# Substitutions in a minibinder against catabolic 3-dehydroquinase 1

An asparagine on a strand, within a site built mostly of helices and loops, served as a landmark on the target, catabolic 3-dehydroquinase 1 from Fusarium vanettenii.

Target sequence: MGHSVLLINGPNLNLLGTREPHIYGHTTLKDLEESCKEHAQSLGAELQSFQSNAEGTIIDRIHEARGKIDVIIINPAGYTHTSVAIRDALAGVDIPFIELHISNTHTREKFRHHSYLSDKAAAVIMGFGVDGYKYAVDYAVRNL

The starting binder had 63 residues in three helices: MSEKQIEYIRELAEQVLATTKEMLGPGASYERYREVFAALFGELVMDEEEFELALEFFDEMMS

All structures and binding outcomes were computed rather than measured.

## Step 1: M46→H

M46→H was predicted to make the binder bind better. In the loop before helix 3, methionine had rested against target I102, S103 and G129, whereas histidine only grazed target R108. These sparser contacts did not explain the gain. H46 was kept.

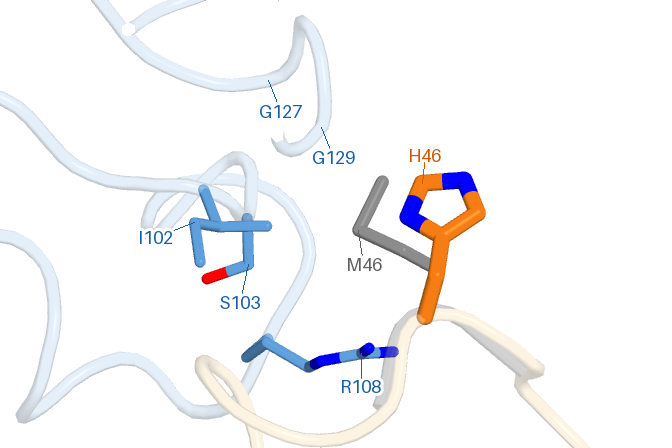
M46→H near target I102, S103 and R108, with the old side chain gray, the new one orange and target residues blue. Throughout, dashed lines are the polar contacts of just the one model drawn; a bond that most other predictions lack is treated as absent in the text.

## Step 2: M23→W + L55→R

When evaluated, M23→W + L55→R hurt predicted binding badly. M23 on helix 1 had nestled against target P11, G78 and Y79, while L55 on helix 3 scarcely reached target E109. Tryptophan may have been too bulky, but the variant could not be placed reliably, and neither substitution was tested alone. Both were dropped.

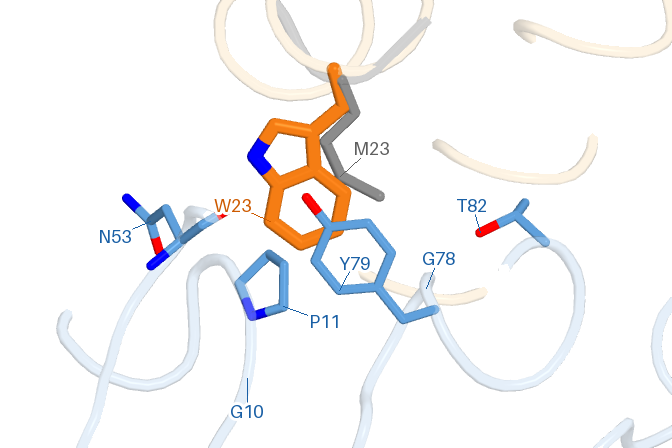
M23→W, overlaid on the earlier design's pose, near target P11, G78 and Y79.

## Step 3: E48→D

Introduced into helix 3, E48→D was a predicted improvement. Both acids formed a salt bridge with target R108, but aspartate is one carbon shorter. That perhaps let the binder settle closer, since its V36 and A38 now met target F111 and E109, and its H46 gained a backbone hydrogen bond with R108. D48 was kept.

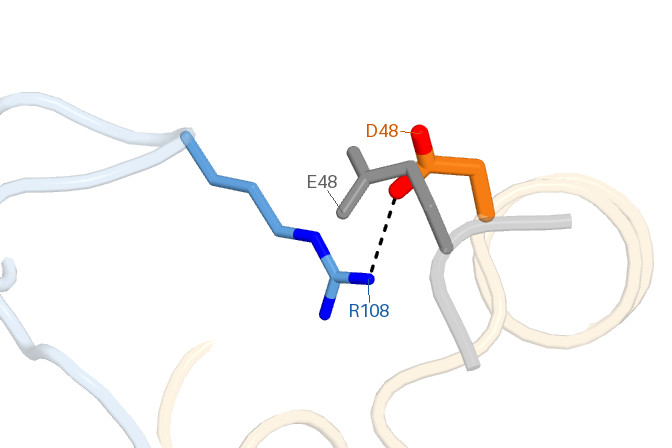
E48→D beside target R108.

## Step 4: F41→A + G42→D

Carrying F41→A + G42→D on helix 2, the binder formed a stronger modelled interaction than the best design so far. Position 41 had no lasting target contact before or after. Glycine had only brushed target S103, R108 and R112, whereas aspartate hydrogen-bonded to the serine and formed salt bridges with both arginines. Charge pairing plausibly helped, although the two substitutions were not separated. Both were carried forward.

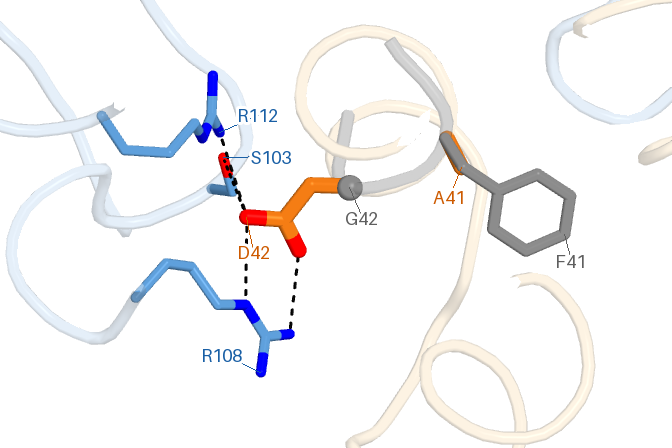
F41→A + G42→D with target S103, R108 and R112.

## Step 5: D42→K

D42→K made the binder bind far worse in the prediction. Lysine still touched target S103 but lost the hydrogen bond and both salt bridges, and binder D48 lost its own bridge to target R108. The target's two arginines probably repelled the added positive charge. D42 stayed.

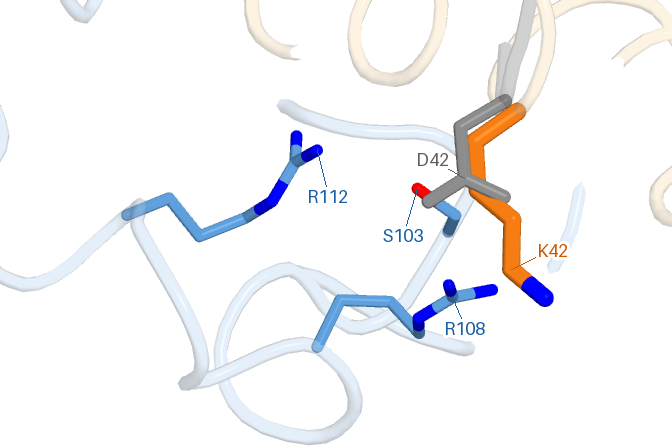
D42→K beside target S103, R108 and R112.

## Step 6: E43→Q

On evaluation, E43→Q severely hurt computed binding. From helix 2, glutamate had hydrogen-bonded to target N75, the landmark asparagine, to S103, and to the backbone of I102 and S103. Glutamine kept the bonds to N75 and I102 but lost both to S103. The two side chains are similar in size, so this pocket seemed to need a carboxylate, with two oxygens to accept hydrogen bonds. E43 stayed.

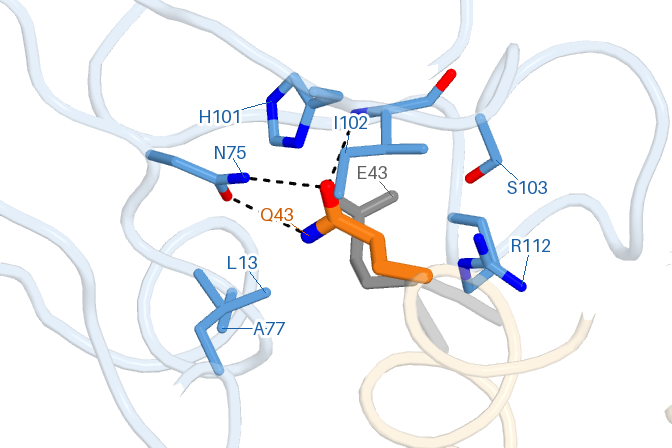
E43→Q among target N75, H101, I102 and S103.

## Step 7: L12→R + A39→L

Introduced together, L12→R + A39→L were a large predicted setback. L12 on helix 1 had lain against target L15, and A39 on helix 2 against target R112. No dependable pose emerged, so a spoiled hydrophobic contact and crowding at position 39 remained only possible causes. The pair was discarded.

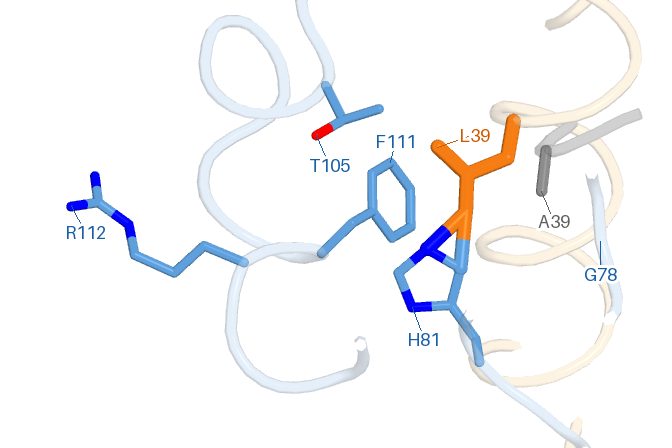
A39→L near target H81, F111 and R112.

## Step 8: Y8→S

With Y8→S, the modelled interaction roughly matched that of the best design so far. Like tyrosine, serine on helix 1 touched target R19 and E20, and it added a hydrogen bond to R19. That arginine's salt bridge moved from binder E11 to E50. The ring appeared dispensable, but without a gain, Y8 stayed.

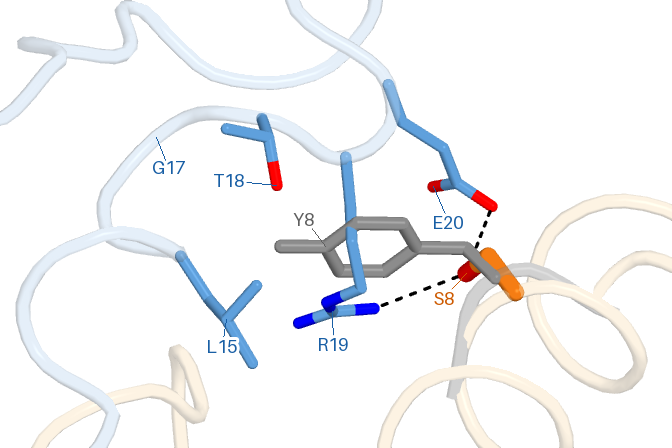
Y8→S beside target R19 and E20.

## Step 9: F51→M

F51→M was predicted to make the binder bind worse. Phenylalanine on helix 3 had leaned on target R108, while methionine found no stable contact. A flat ring probably suited arginine's planar charged group better than a flexible chain did. Methionine was not adopted.

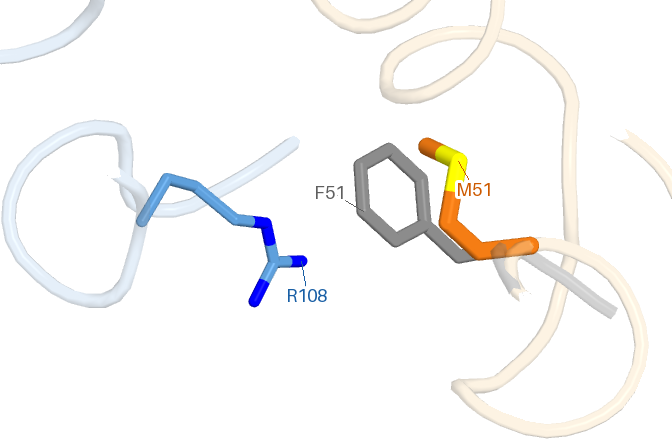
F51→M beside target R108.

## Step 10: T19→F + L40→E

Evaluated as a pair, T19→F + L40→E hurt predicted binding. On helix 1, phenylalanine gave up threonine's hydrogen bond to target N12 and lay against P11, N12 and N53. On helix 2, glutamate traded leucine's packing against target P11, A77 and G78 for hydrogen bonds to N12 and the G78 backbone. Burying a charge in that largely nonpolar patch may have been costly, though either substitution could have been responsible. Neither was kept.

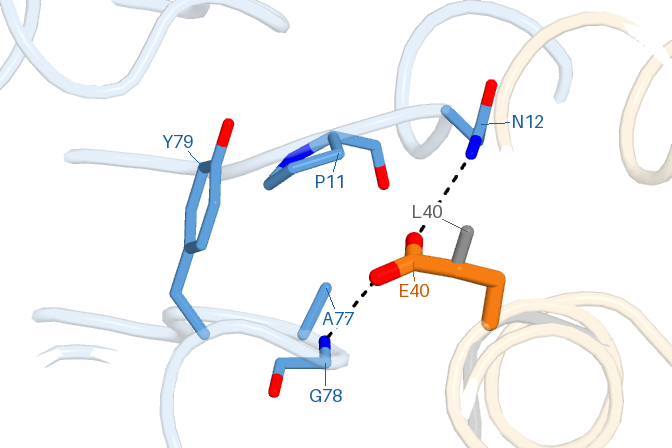
L40→E near target P11, N12, A77 and G78.

## Step 11: K4→E + F51→Y

Added to the binder, K4→E + F51→Y were a computed improvement. On helix 1, lysine had lacked a steady partner, whereas glutamate reached target P21. Tyrosine preserved the ring contact with target R108, and binder H46 and E50 gained contacts with target Y24. The benefit could not be assigned to either substitution, and both were carried forward.

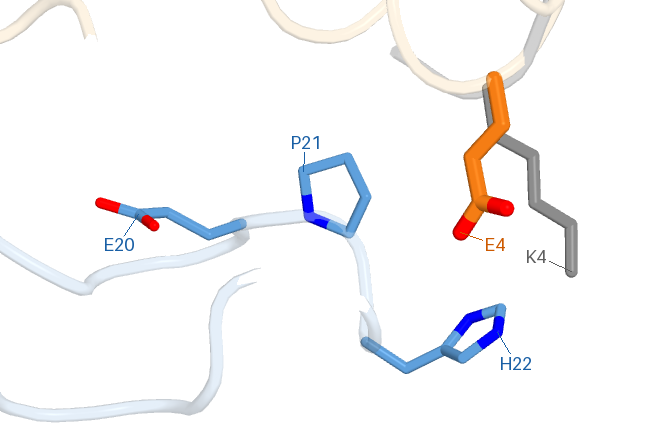
K4→E near target E20, P21 and H22.

## Step 12: E35→L + A39→E

Carrying E35→L + A39→E on helix 2, the binder formed a weaker predicted interaction than the best design so far. Leucine kept the contact with target F111 and added H81 and R112. Where alanine had simply touched R112, glutamate formed a salt bridge with it and hydrogen-bonded to target H81 and H101. The richer contacts did not explain the loss, though stripping water from the new carboxylate may have outweighed them. Both were dropped.

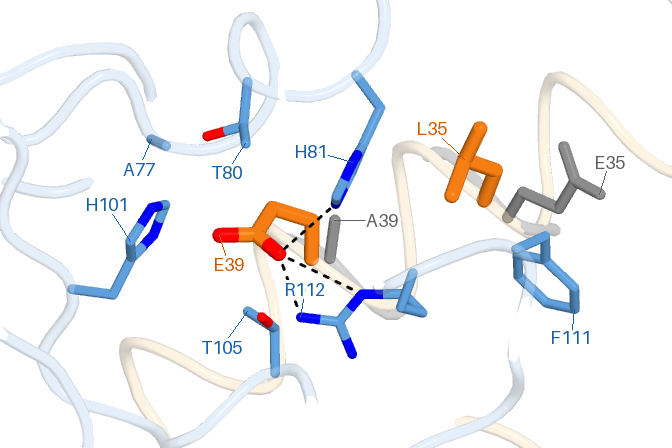
E35→L + A39→E among target H81, H101, F111 and R112.

## Step 13: D42→W + E43→T

D42→W + E43→T made predicted binding far worse. The two acids had engaged target N75, S103, R108 and R112, and the variant had no trustworthy placement. Losing both carboxylates was a likely cause, consistent with steps 5 and 6. The acids stayed.

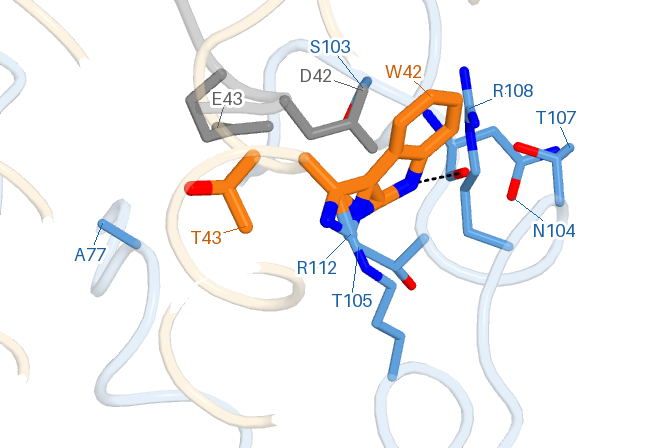
D42→W + E43→T near target S103, R108 and R112.

## Step 14: E4→T + A39→Y

When assessed, E4→T + A39→Y greatly hurt modelled binding. Threonine retained the contact with target P21. Tyrosine reached beyond alanine's partner, target R112, to G78 and H81, while binder Q5 and E50 lost hydrogen bonds to target Y24. The large ring may have shifted the binder, but its effect was not isolated. The pair was discarded.

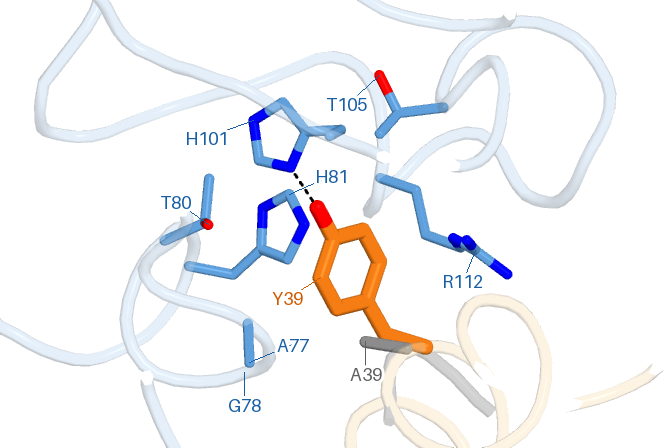
A39→Y near target G78, H81 and R112.

## Step 15: R32→K + E43→V

Introduced into helix 2, R32→K + E43→V were a major setback for predicted binding. R32 had only skimmed target H81 and T82, whereas E43 had hydrogen-bonded to target N75, I102 and S103. Valine's side chain cannot make such bonds, which offered an explanation, though the substitutions came together and the new pose was uncertain. Neither was kept.

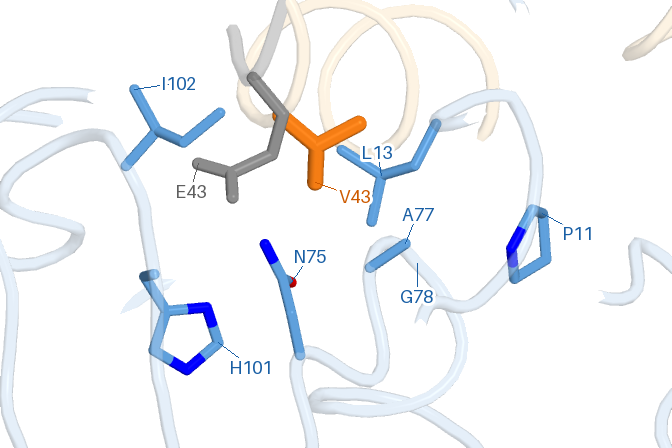
E43→V near target N75, H101 and I102.

## Step 16: L44→F

With L44→F, the computed interaction was far weaker than that of the best design so far. On helix 2, phenylalanine kept leucine's contacts with target N12, L15 and L16 and added L13. However, neighbouring binder E43 lost its hydrogen bonds to target N75 and the S103 backbone, suggesting that the extra bulk displaced it. L44 stayed.

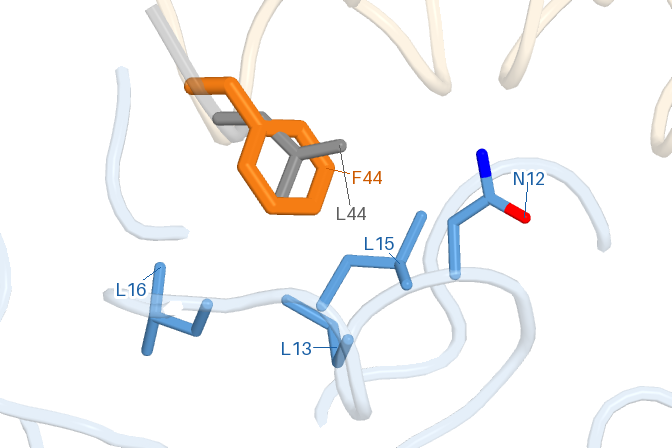
L44→F among target N12, L13, L15 and L16.

## The resulting design

The overall best design came from step 11 and was predicted to bind far better than the start, with a confidently modelled interface. It carried K4→E + F41→A + G42→D + M46→H + E48→D + F51→Y.

Final sequence: MSEEQIEYIRELAEQVLATTKEMLGPGASYERYREVFAALADELVHDDEEYELALEFFDEMMS

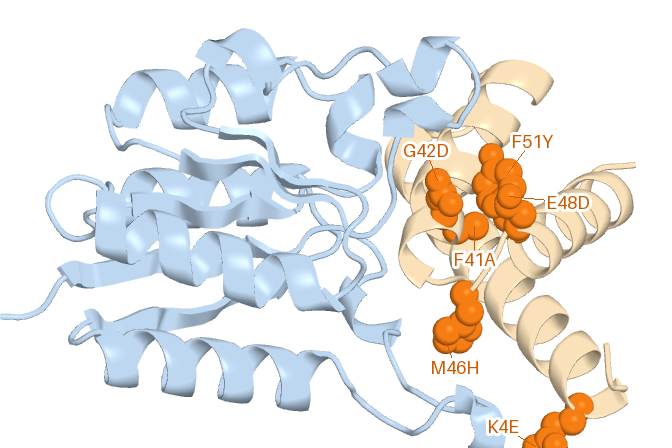
The final complex, with the target pale blue, the binder pale orange and side chains that differ from the start as orange spheres.

## What this target wanted from a binder

The predictions favored acids at three binder positions: glutamate at 43 for target N75, I102 and S103, aspartate at 42 for target R108 and R112, and aspartate at 48 for R108. They also favored an aromatic ring at 51 against R108, histidine over methionine at 46, and leucine over phenylalanine at 44. Binder L12, M23 and L40 supplied nonpolar packing and A39 stayed small, although these were only varied in pairs. Position 8 tolerated serine.

The predictions argued against a positive charge at 42, losing the carboxylate at 43, extra bulk at 44 and, less certainly, larger side chains at 23 and 39. Added contacts were no guarantee of better predicted binding, especially when existing hydrogen bonds were lost along the way.